Q: The target is an EfeO-type cupredoxin-like domain-containing protein from Pseudomonadota: MKRAWLMVLALGLASANVLAEELPVYRLELKDGKLNPARLQVAAGKKFKIELVNSGKTPVEFESTPLRKEKVLGPGADSFVVIQPLSPGEYKFFDEFHMATAQGVIVAK

The starting binder is a nanobody: QVQLQESGGGLVQAGGSLRLSCAASGSSIRYRAFGWYRQAPGKEREFVAGISSRGRTVYADSVKGRFTISRDNDTVYLQMNSLKPEDTAVYYCAALPQEGQRYGGPENYWGQGTQVTVSS

The predicted pose of the binder on its target:
Amino acid sequence: MKRAWLMVLALGLASANVLAEELPVYRLELKDGKLNPARLQVAAGKKFKIELVNSGKTPVEFESTPLRKEKVLGPGADSFVVIQPLSPGEYKFFDEFHMATAQGVIVAK
Amino acid sequence: QVQLQESGGGLVQAGGSLRLSCAASGSSIRYRAFGWYRQAPGKEREFVAGISSRGRTVYADSVKGRFTISRDNDTVYLQMNSLKPEDTAVYYCAALPQEGQRYGGPENYWGQGTQVTVSS
């Protein structure tokens, strides 16, 4: 009875840890043609989330051809994208509403 | 170079509709993002609606559900429904830079604007 109880608690904690396993979260601010950061370093081989923040007065976009992602945000909006595990390398992204200044890269290592 | 000419503005009663057109000419127009902006007297120019080169749309909160941006090859449209007196402004079309223009050209190309007046 005591051993079975301890094993149930251990399995419960392990299950909770798996269900509560945090998705790595990175933040990208897009503000009227400024990217912060312009080079976003992420862990290779792990699924991750990028929180997108438009803190400006114009529309912005996170667009990446190699990642097949496009998300547009109106002024003052927040959003996110979830990205499947990446091989090590560089993955370009841009904001098409500010193409002259808003070009960045995700660096997976 | 890109040239833009807006049309379709005018006087309309509150609750009415107008359709603005923006005729674009120049190189690589089909591959540019476009936007509609507006400026009321004594106020800053503000964003209204945008459309990416791939057709994704985005709207200011004040016009969501009432305005629709769309495009064909060389024309961008703004359908404005359920117009309110606070929509009164000069409306400007903007063509946004493409990748090959980050140096040596203007950031945006602008039209001359078209007046929209919504009477109460």

How does it sit on the target?

A: Every structure and binding outcome here is computed, with nothing measured in a laboratory. Numbering runs sequentially along each chain, not by an antibody scheme.

The binder's CDR2 loop meets an acidic patch. Its Ser52 and Ser53 hydrogen-bond to target Glu70 and Glu96 respectively, while its Arg54 and Arg56 form salt bridges with target Glu63 and Glu70. Binder Ala33 and Leu96 rest against target Phe97, and CDR3 covers target Met99 and Ala100. From the framework, Glu44 pairs with target Lys57, and Phe47 lies against target Pro59 and Pro75. This design is the first baseline.

Q: Does the binder with Arg54 to Ser bind less well than the baseline?

A: No, it is predicted to bind about as well, so the baseline stays. Arginine pairs with target Glu63 and leans on Glu70. Serine instead hydrogen-bonds to that Glu70, which may offset the lost salt bridge.

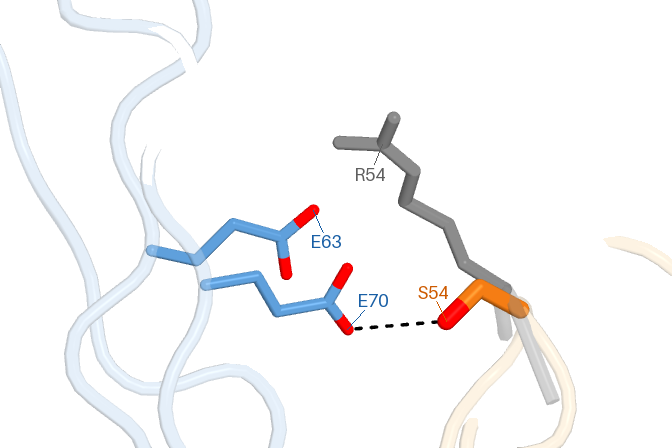
Arg54 to Ser, with the old side chain gray, the new one orange, and target Glu63 and Glu70 blue. Here and below, any dashes link polar atoms that lie close in one sampled model; some don't hold up in repeat predictions, and the text doesn't count them.

Q: Does Thr57 to Ile, in CDR2, improve the fit?

A: No, predicted binding is essentially unchanged, and threonine stays. It only grazes target Val72, and isoleucine finds no lasting contact. Elsewhere, binder Tyr103 gains packing against target Thr101, while binder Ala33 loses it against target Phe97.

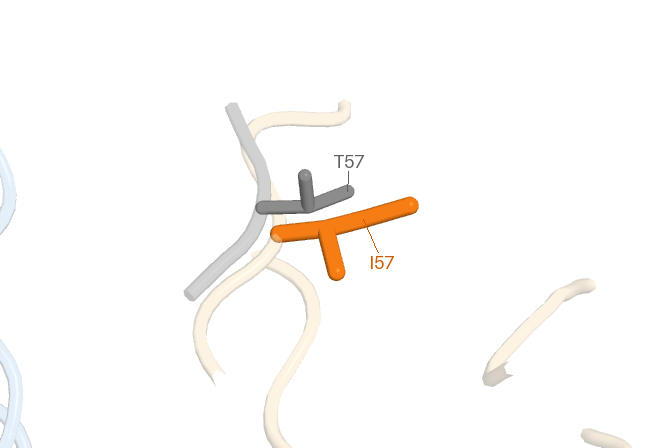
Thr57 to Ile, with no target residue near enough to draw.

Q: I'm curious whether Tyr31 to Lys, in CDR1, leaves the target bound more firmly.

A: No, about as firmly in the prediction, so it is not kept. Either side chain merely brushes target Glu96, and the added positive charge forms no salt bridge.

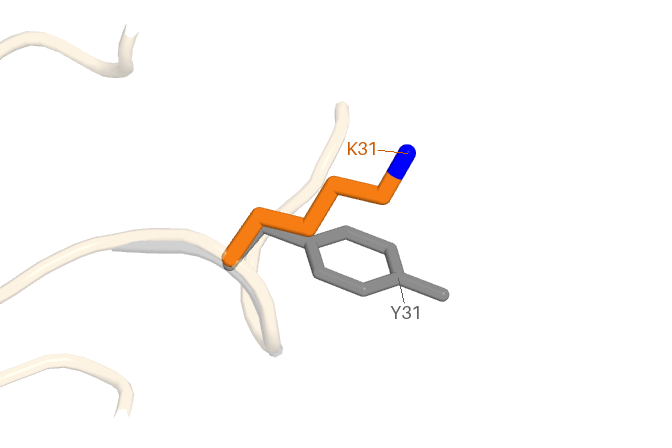
Tyr31 to Lys, shown without target residues because none is close enough.

Q: Would you expect Ser52 to Tyr, with Gln98 to Trp in CDR3, to loosen the binder's hold?

A: Yes, the predicted hold is far looser, and both are dropped. In the baseline, serine hydrogen-bonds to target Glu70 and glutamine skims target Met99. The variant cannot be placed reliably, so crowding by either large ring is only a guess.

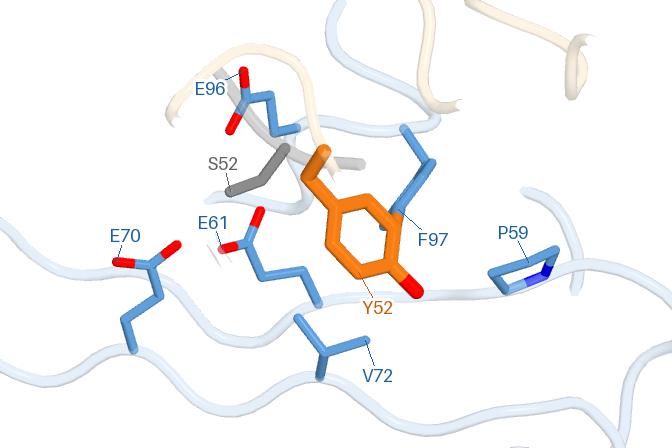
Ser52 to Tyr among target Pro59, Glu61, Glu70, Val72, Glu96 and Phe97.

Q: Is binding lower or higher after Arg102 to Ser, in CDR3?

A: Neither, as computed, and the baseline stands. Arginine lies against target Ala100, whereas serine has no stable partner, which suggests that this contact contributes little.

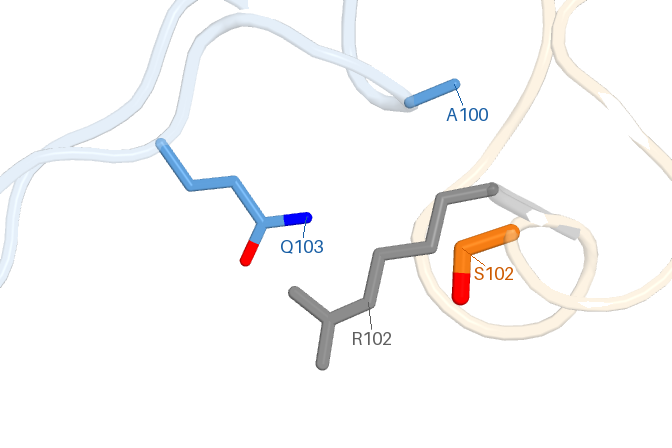
Arg102 to Ser beside target Ala100 and Gln103.

Q: Is the variant with Ala33 to His, in CDR1, and Arg54 to Asn worse at binding?

A: Yes, it is predicted to be worse and is set aside. Alanine fits against target Glu96 and Phe97, and arginine pairs with target Glu63, but the variant's placement is uncertain. Since position 54 tolerates serine, histidine's bulk is a plausible cause, though this step does not isolate it.

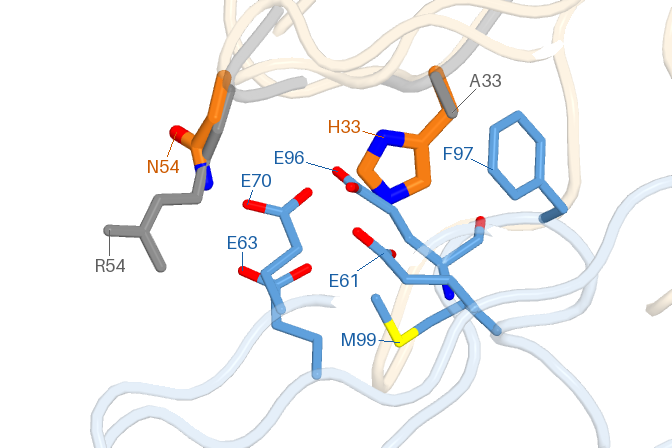
Ala33 to His and Arg54 to Asn, laid onto the baseline's pose, with target Glu61, Glu63, Glu70, Glu96, Phe97 and Met99.

Q: Does the Thr57 to Ser variant bind less well?

A: No, modelled binding is much the same, and threonine remains. Both residues hardly reach target Val72. Taken with isoleucine, this suggests that binder position 57 is peripheral.

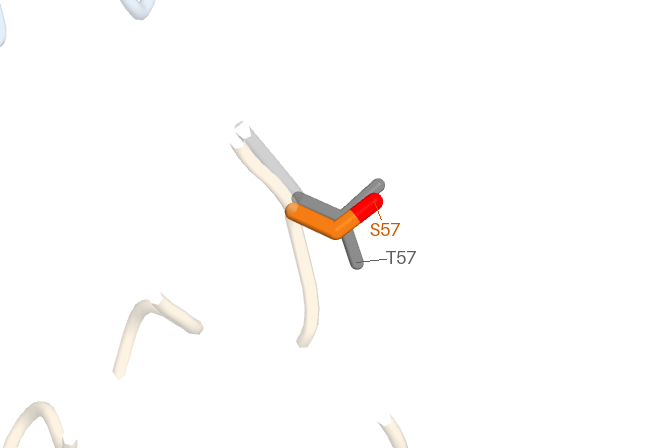
Thr57 to Ser, with no target residue within drawing distance.

Q: Do Glu99 to Leu and Arg102 to Pro, both in CDR3, improve complementarity?

A: No, expected binding is about level, so neither is adopted. Leucine keeps glutamate's packing against target Met99 and also reaches target Phe94, while proline gives up target Ala100. The added hydrophobic contact brings no net predicted gain in this pair.

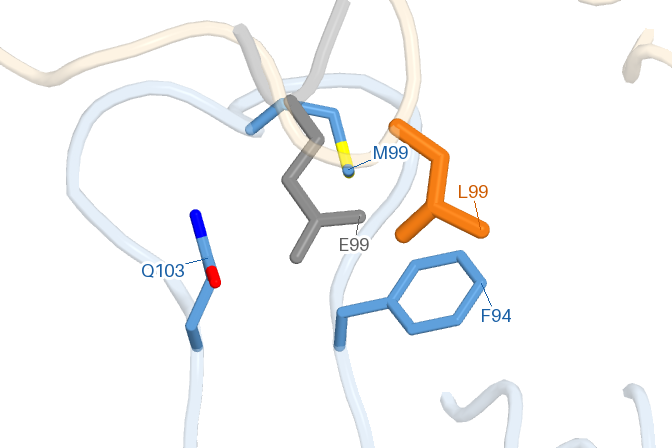
Glu99 to Leu near target Phe94, Met99 and Gln103.

Q: Does Arg54 to Lys leave the target held more firmly?

A: No, the computed hold is similar, and arginine stays. Lysine preserves the positive charge and the salt bridge to target Glu63. It loses the packing against target Glu70, apparently at little cost.

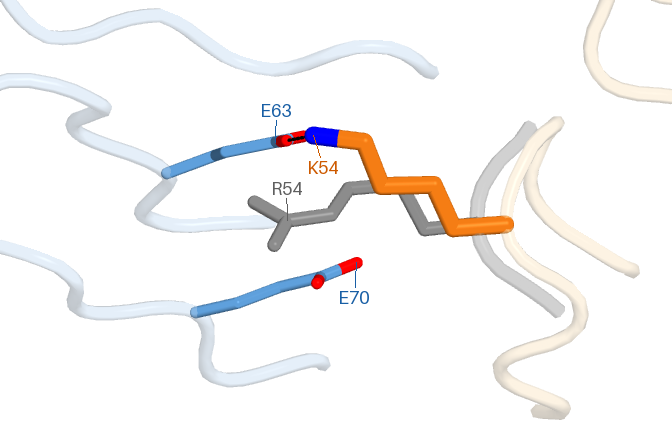
Arg54 to Lys beside target Glu63 and Glu70.

Q: Would you expect Ala33 to Ser with Ser52 to Leu to loosen the hold?

A: No, the predicted hold is about the same, and the baseline remains. The new Ser33 hydrogen-bonds to target Glu96 in place of alanine's packing, while Leu52 trades the bond to target Glu70 for nonpolar contact with target Val72 and Phe97. CDR3 gains packing on target Met99 and Phe94, but binder Ser53 loses its backbone hydrogen bond to target Glu96. Gains and losses may cancel.

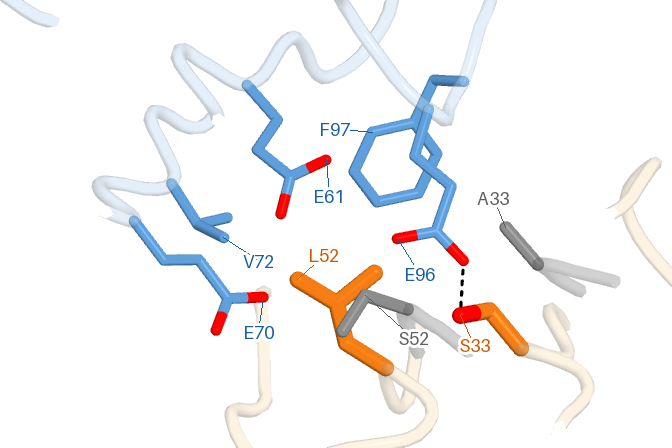
Ser52 to Leu and Ala33 to Ser, with target Glu61, Glu70, Val72, Glu96 and Phe97.

Q: Is binding lower or higher after Ser52 to Gln with Arg56 to Asn?

A: Far lower in the prediction, so both are discarded. The original residues both engage target Glu70, serine by a hydrogen bond and arginine by a salt bridge, and arginine also lies across target Val72. Disturbing that arrangement may be costly, but the variant has no dependable pose to show it.

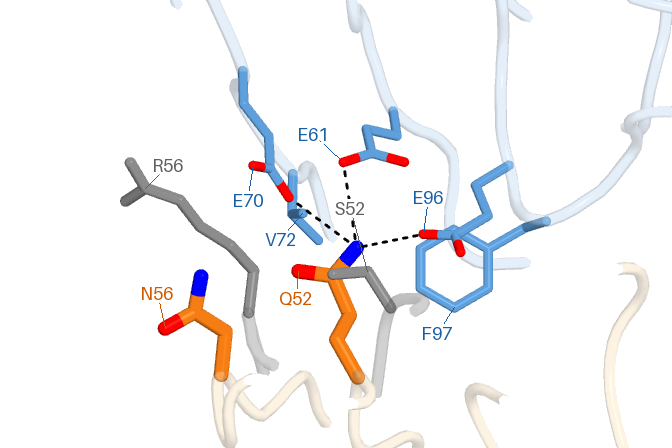
Ser52 to Gln and Arg56 to Asn, with target Glu61, Glu70, Val72, Glu96 and Phe97.

Q: Is the Ser52 to Thr variant worse at binding?

A: No, it is predicted to be far better and becomes the baseline. Threonine keeps the hydrogen bond to target Glu70 and adds packing against target Phe97, while binder Val58 gains contact with target Leu73. The likely advantage is a compact side chain offering both a hydroxyl and a methyl group. Leucine also reaches the ring, but sacrifices the bond.

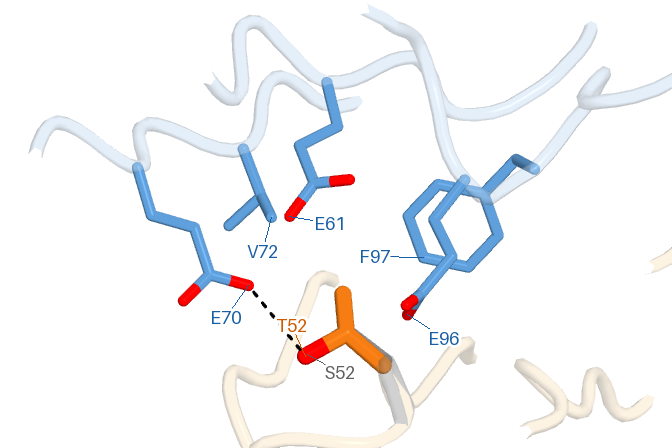
Ser52 to Thr among target Glu61, Glu70, Val72, Glu96 and Phe97.

Q: Does Thr52 to His, with Tyr103 to Thr in CDR3, improve the fit?

A: No, predicted binding worsens greatly, and neither is kept. Histidine presses against target Glu96 and Phe97 without bonding to Glu70, and binder position 103 loses its packing on target Ala100. Neighbouring contacts shift too: binder Arg54 gains a salt bridge to target Glu96, while binder Ser53 loses its backbone bond there. Either change could be responsible.

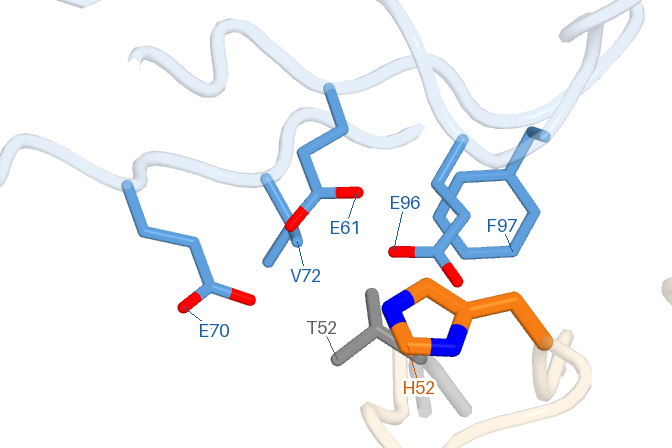
Thr52 to His among target Glu61, Glu70, Val72, Glu96 and Phe97.

Q: I wonder whether Arg54 to Asp, with Pro97 to Ile in CDR3, makes the hold firmer.

A: No, it is modelled as far weaker, and the baseline stands. Aspartate loses the salt bridge to target Glu63 and puts negative charge near target Glu70 and Glu96, while binder Thr52 loses its hydrogen bond. Isoleucine settles against target Met99, which proline only grazes in this baseline. Repulsion is the likely explanation, although the changes are not separated.

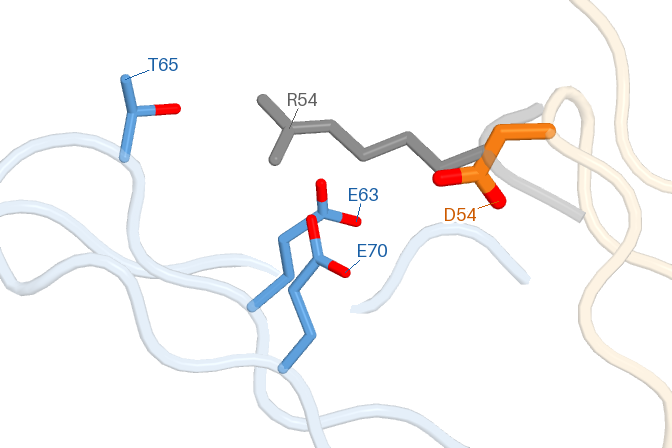
Arg54 to Asp beside target Glu63, Thr65 and Glu70.

Q: Would you expect Phe34 to Asn, in CDR1, with Glu99 to Ala to loosen the hold?

A: No, the predicted hold tightens, and both join the baseline. Binder position 34 only brushes target Phe97 before and after, and alanine touches target Met99 more lightly than glutamate does. These contacts do not explain the gain, and neither change can take the credit alone.

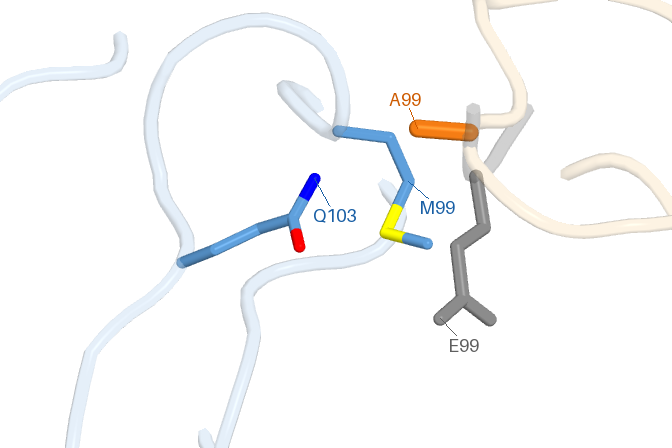
Glu99 to Ala near target Met99 and Gln103.

Q: Is binding lower or higher after Leu96 to Val, in CDR3?

A: Higher, as computed, and valine is carried forward. Both side chains rest on target Phe97. The shorter valine may fit the ring more comfortably, but the shared contact leaves the reason open.

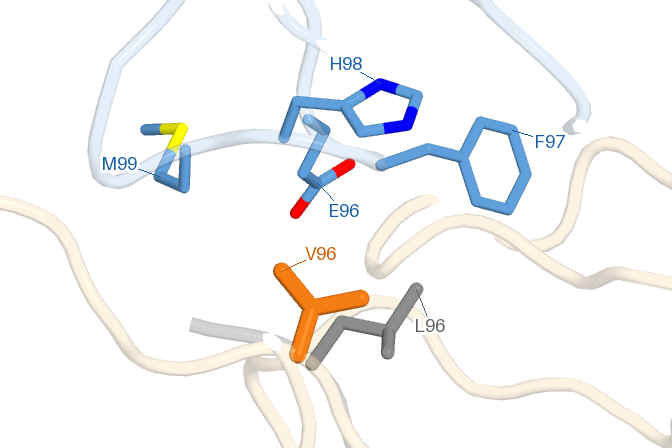
Leu96 to Val beside target Glu96, Phe97, His98 and Met99.

Q: Which design is best overall?

A: The one combining Ser52 to Thr, Phe34 to Asn, Glu99 to Ala and Leu96 to Val. It has a confidently modelled interface and is predicted to bind far better than the start: QVQLQESGGGLVQAGGSLRLSCAASGSSIRYRANGWYRQAPGKEREFVAGITSRGRTVYADSVKGRFTISRDNDTVYLQMNSLKPEDTAVYYCAAVPQAGQRYGGPENYWGQGTQVTVSS

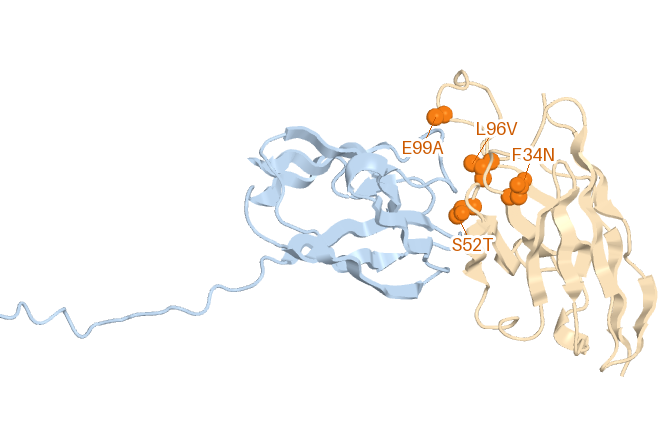
The final complex, with the target pale blue, the binder pale orange and side chains that differ from the start as orange spheres.

Q: What does this target want from a binder?

A: The predictions favor compact side chains around target Phe97: threonine at binder position 52, which also bonds to target Glu70, valine at 96, and a small residue at 33. They also favor binder Asn34 and Ala99, known only as a pair.

The acidic patch appears to suit hydrogen-bond donors and positive charges, supplied by binder Ser53, Arg54 and Arg56, with lysine or serine also tolerated at 54. Binder Glu44, Phe47 and Val58 add a salt bridge and nonpolar packing, though no step varies them. The changes at binder positions 31, 57 and 102 make little predicted difference.

On the evidence of paired changes only, the predictions discourage negative charge at binder position 54, histidine at 33, losing arginine at 56, and tyrosine, glutamine or histidine at 52.